# Nanobody mutants at a helical surface of an anti-sigma factor antagonist

The site on this Mycobacteriales anti-sigma factor antagonist posed a problem of mixed chemistry. Its largely helical surface placed methionine, isoleucine and valine beside hydroxyl-bearing and charged side chains, so a binder had to cover nonpolar groups without stranding their polar neighbours.

Target sequence: MTIDNAQPSSLVVLVTRKGSTTVVSVRGVVDLQTAPQLTESIDAVLAENVPTTLIVDLTDVSFLASVGMTVLIEVSRRVADTANFAVVADGPSTKRPMTLMGIDQMITVYTDLDAALAAVPSSGE

Starting nanobody (VHH): EVQLLESGGGEVQPGGSLRLSCAASGFTFSDYLMSWYRQAPGKQREWVSIIFPDGSTEYAESVKGRFTISRDNAKNTLYLQMSSLRAEDTAVYYCARFSSLGGSGSGGGFDEYWGQGTLVTVKP

Modelled complex:
């Protein structure tokens, strides 16, 4: 076994569409080994149908490395002209490191999914 | 092994200009997002600006239009050109590295690397 983490992915991504809003729910660890999977999942969402609102929900993420924050910044840039983008993060494994790195000044961050959904500009599709 | 060294701070009058530099070593500079942060006495560190590997930039609203971030990948150096300086810009300024999306990783672990900072004082 090499030093890469050859075990099954420690990252699970679930995509839920709610009208013109797409929620990408992430569970597990976002680090150098798993960040490509997160990128690929978001790429697939955008290639299939660009939503009016894209929310990345990190509620179940147990560790968010700086490479994961880089993914979020790049997604935010990529959709800046086409979708509202927000992140859901609460707790010491996600929101705290994002705040320390100033990510919440670059990306809108909510503490729970209901708050993020309530802030969506009205009109559905 | 990763090292970031800020320089160029000093005292300046309101409305003046100053250019900060950050010399980077120990990693492939061109692969990384680079940022400036600042911390005024008694305040939390705040983000100032970020520059991407492709050269695109973002700024905090408080500095937009007055500060310009740039990079020289040949010299492994990050810059912050500050103009129209105000008293509230007085702070220690830090250079920071984010992890690369697709470059070779540096040595182990997840990390944010910071410099030691350079003090900018805008006289009242």

All structures and outcomes were computational predictions, untested by experiment. Residues were numbered sequentially along each chain, not by an antibody convention. Each mutant was built on and compared with the baseline, the best design up to that point.

## 1. F52D

The CDR2 mutant F52D scored below the baseline. Binder Phe52 had rested against target Ile73, Glu74 and Arg77, whereas the mutant could not be placed reliably. Aspartate probably gave up nonpolar coverage while bringing a negative charge near target Glu74.

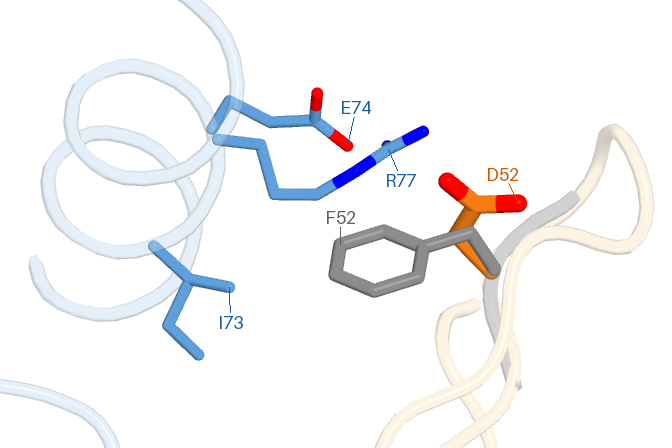
F52D laid onto the baseline pose, with the old side chain gray, the new one orange, and target Ile73, Glu74 and Arg77 blue. The close-ups each come from a single predicted structure, whose polar contacts are dashed; the text goes by what most predictions agree on, which may be fewer bonds.

## 2. L101Q

L101Q, in CDR3, scored about level with the baseline and was not kept. Binder Leu101 had touched target Thr70, Val71 and Glu74, and glutamine retained only Val71. The tolerance of a polar replacement suggested that the lost contacts contributed little.

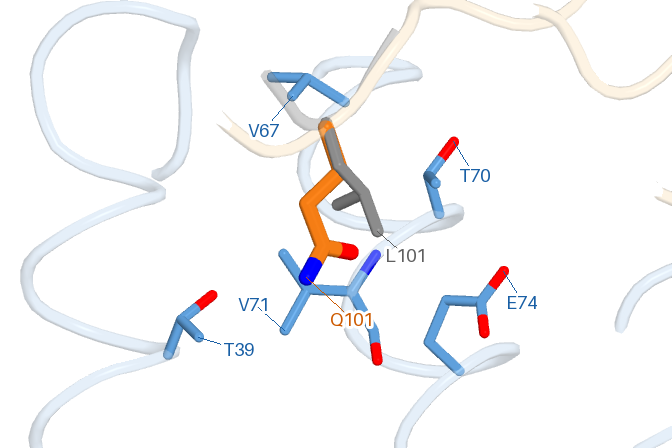
L101Q with target Thr39, Val67, Thr70, Val71 and Glu74.

## 3. F98Y/F110Y

Together, the CDR3 mutations F98Y/F110Y were expected to reduce affinity. Binder Phe98 had lain against target Ile73, Met101 and Ile103, while Phe110 had no consistent partner. With a hydroxyl added to each ring, the binding mode became uncertain, and this pair alone could not show which mutation was responsible.

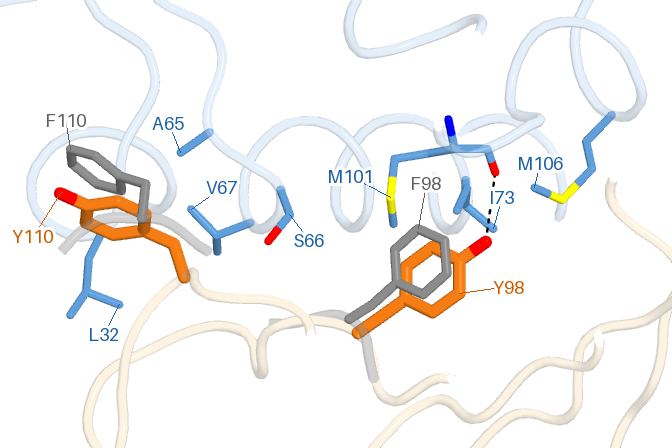
F98Y/F110Y with target residues including Ser66, Ile73, Met101 and Met106.

## 4. S99W

With S99W in CDR3, the design scored below the baseline. Binder Ser99 had fitted against target Ser66 and Val67, hydrogen bonding to Ser66 and, through its backbone, to target Thr70. No dependable complex emerged with tryptophan, whose indole may have been too bulky for this close approach.

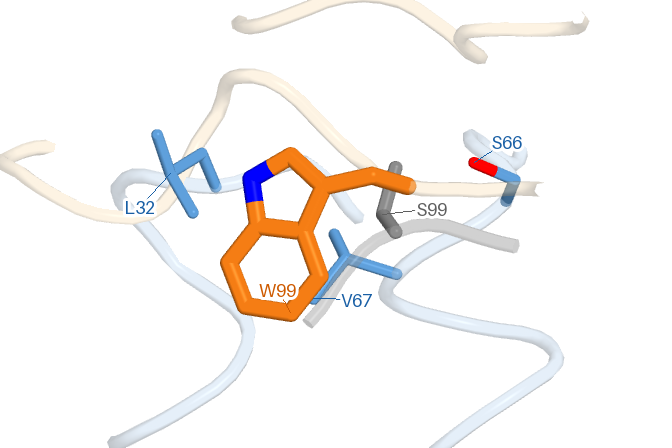
S99W laid onto the baseline pose, beside target Leu32, Ser66 and Val67.

## 5. D54Y

Reduced affinity was predicted for D54Y in CDR2. Binder Asp54 had formed a salt bridge with target Arg77, and the mutant had no well-defined placement. Either the lost charge or the added aromatic bulk could have been at fault.

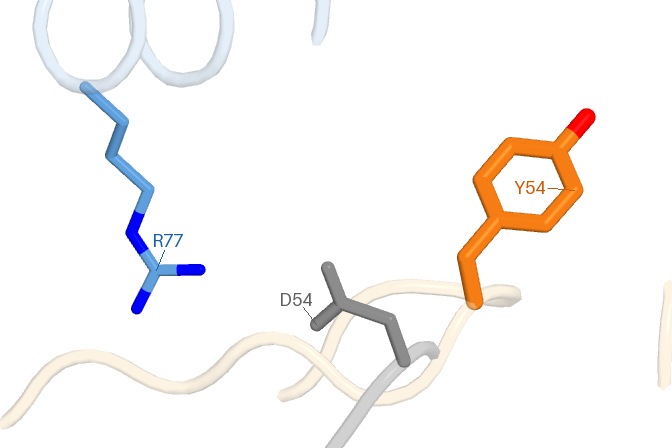
D54Y with target Arg77.

## 6. L101Y

The CDR3 mutation L101Y scored below the baseline. Leucine's contacts with target Thr70, Val71 and Glu74 gave way to an uncertain arrangement. Because glutamine had been tolerated here, the large, rigid ring was a likelier cause than the loss of leucine itself.

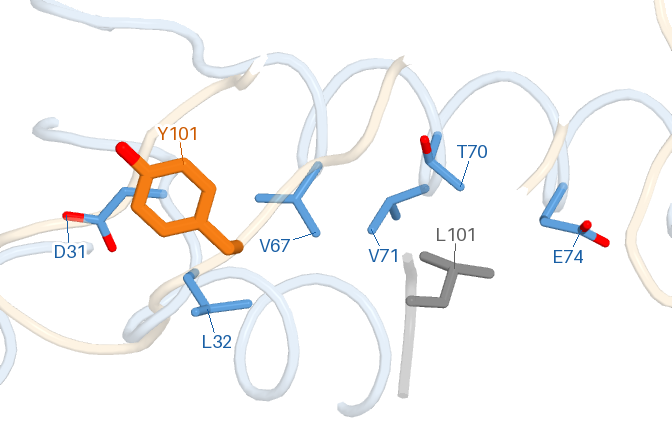
L101Y laid onto the baseline pose, near target residues including Thr70, Val71 and Glu74.

## 7. F98Y

On its own, F98Y was expected to reduce affinity, so the starting design remained the baseline. This CDR3 mutation sufficed to leave the complex poorly defined without F110Y. Target Ile73, Met101 and Ile103, which had surrounded the phenylalanine, probably offered a hydroxyl no hydrogen bond to repay its removal from water.

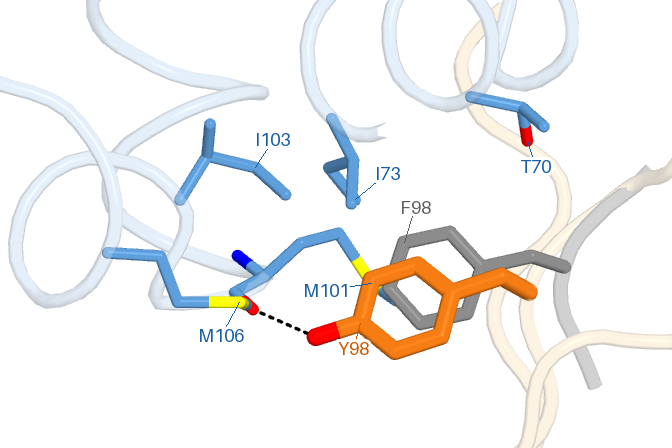
F98Y with target Thr70, Ile73, Met101, Ile103 and Met106.

## 8. E58K

E58K, a charge reversal in CDR2, scored above the baseline and was carried forward. Binder Glu58 had made no persistent contact, while lysine grazed target Ser76 and Met106. Such light contacts did not fully explain the gain. Lysine's longer hydrocarbon stem may have suited the methionine, or removing the carboxylate may have helped.

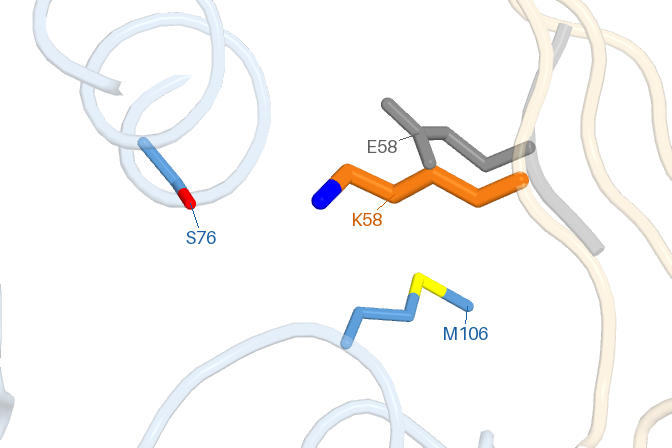
E58K with target Ser76 and Met106.

## 9. G105L

G105L left the predicted affinity essentially unchanged and was not adopted. Neither glycine nor leucine at this CDR3 position engaged the target consistently, so the added nonpolar surface apparently found nothing to cover.

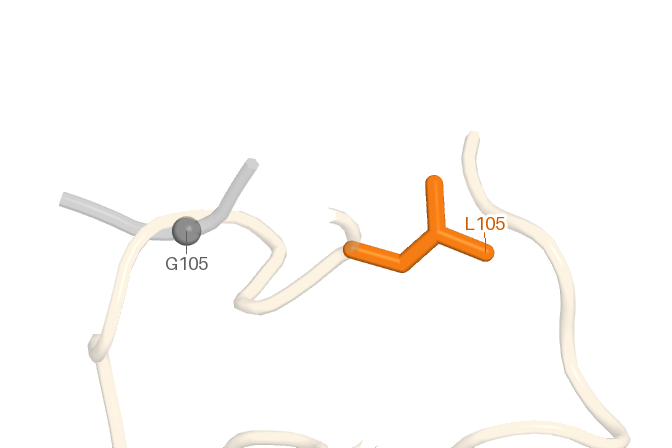
G105L with the old binder laid onto the new pose and no target residue close enough to draw.

## 10. L33S

In CDR1, L33S scored below the baseline. Binder Leu33 had leaned on target Ile73, but serine made no lasting contact, and binder Phe52 also lost its contact with target Glu74. Leucine therefore seemed both to cover the helix and to support the packing of CDR2.

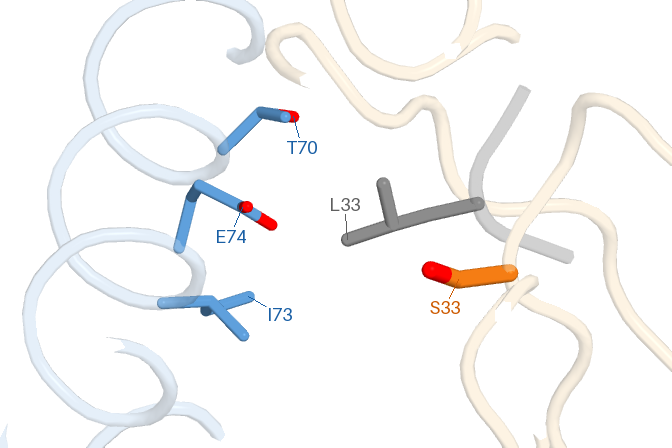
L33S with target Thr70, Ile73 and Glu74.

## 11. F52D

Repeated on the baseline carrying E58K, F52D scored far below it. The phenyl ring had still spanned target Ile73, Glu74 and Arg77, and aspartate again yielded no trustworthy complex. Any attraction to the arginine apparently could not replace the ring's broad packing surface.

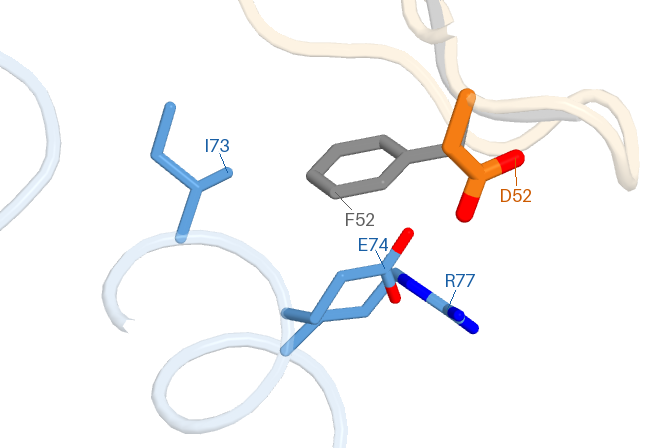
F52D laid onto the baseline pose, with target Ile73, Glu74 and Arg77.

## 12. F110G

The CDR3 mutation F110G was expected to enhance affinity and joined the baseline. In the preceding baseline, binder Phe110 had contacted target Met69 and Met101, whereas glycine only brushed target Ser66. Meanwhile, binder Ser99 gained a hydrogen bond to the backbone of target Val67. Removing the ring may have let the loop settle more favorably, outweighing the lost packing.

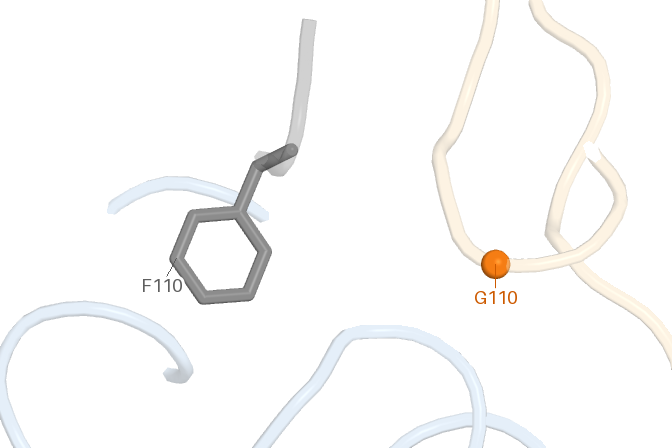
F110G with the old binder laid onto the new pose and no target residue near enough to be shown.

## 13. S99P

S99P scored above the baseline and was retained. Proline preserved this CDR3 position's packing against target Ser66 and Val67 and its backbone hydrogen bond to target Thr70. It gave up serine's hydrogen bonds to the backbone of target Ser66 and Val67, so contacts alone did not account for the gain. Its ring plausibly held the loop in a suitable shape.

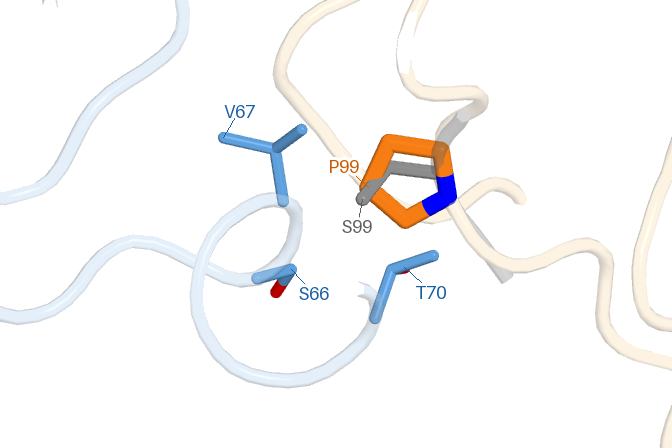
S99P with target Ser66, Val67 and Thr70.

## 14. G109V/E112M

Enhanced affinity was predicted for the CDR3 pair G109V/E112M, which became the baseline. Binder Val109 skimmed target Leu32, as glycine had, and also target Val67. Binder Met112 kept glutamate's contact with target Met101 but lost its hydrogen bond to target Ser66.

Elsewhere, binder Ser56 gained packing and a hydrogen bond with target Arg77, binder Lys58 settled against target Met106, and binder Phe98 lost contact with target Met101. An uncharged neighbour may have suited Met101 better, but neither mutation could be credited separately.

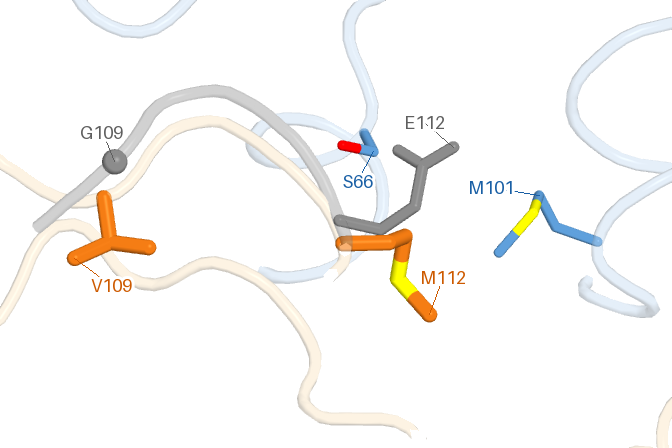
G109V/E112M with target Ser66 and Met101.

## 15. D54K

The CDR2 mutant D54K scored on a par with the baseline, and aspartate was kept. The salt bridge to target Arg77 disappeared, and lysine found no regular partner. The bridge thus appeared dispensable, and the D54Y penalty may have reflected the aromatic ring, although the two baselines differed.

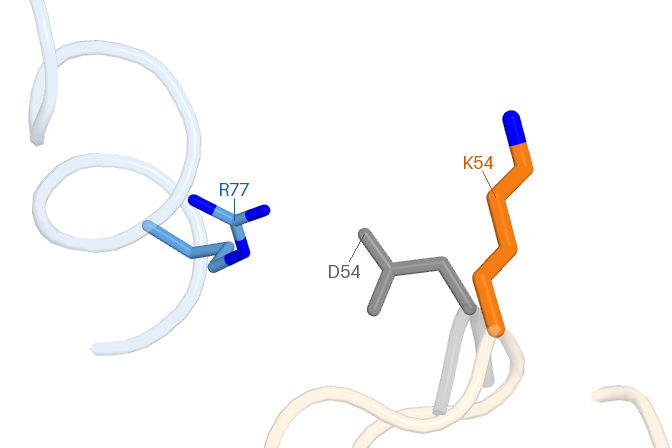
D54K with target Arg77.

## The final design and what the target favored

The best design carried E58K/S99P/G109V/F110G/E112M. It scored far above the start, and its interface was predicted with confidence.

Final sequence: EVQLLESGGGEVQPGGSLRLSCAASGFTFSDYLMSWYRQAPGKQREWVSIIFPDGSTKYAESVKGRFTISRDNAKNTLYLQMSSLRAEDTAVYYCARFPSLGGSGSGGVGDMYWGQGTLVTVKP

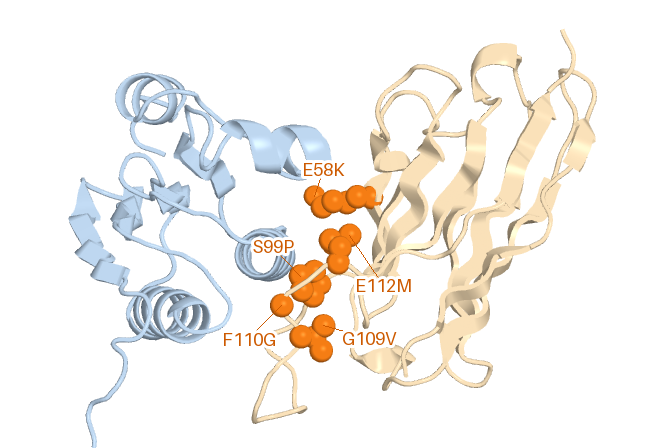
The final complex, with the target pale blue, the binder pale orange and side chains that differ from the start as orange spheres.

The predictions favored a nonpolar centre, with binder Leu33, Ile50, Phe52 and Phe98 gathered on target Ile73. Beside it, binder Tyr37, Met112 and Trp114 covered target Met101, and binder Trp47 lay against target Gln105 and Met106, although the framework residues and Ile50 were never varied. Lysine was preferred to glutamate at binder position 58, where it ultimately packed against target Met106 and hydrogen bonded to its backbone.

In CDR3, the models favored compact residues near target Ser66, namely binder Pro99 and Gly110, both of which made backbone hydrogen bonds to the target. Binder Val109 and Met112 were favored as a pair. Other binder positions allowed some latitude: 54 accepted either charge, 105 accepted leucine, and 101 accepted glutamine, with its leucine ending up against target Ala35, Pro36 and Val67.

The predictions argued against small polar replacements at binder positions 33 and 52, a ring hydroxyl at 98, and bulky aromatic side chains at 54, 99 and 101.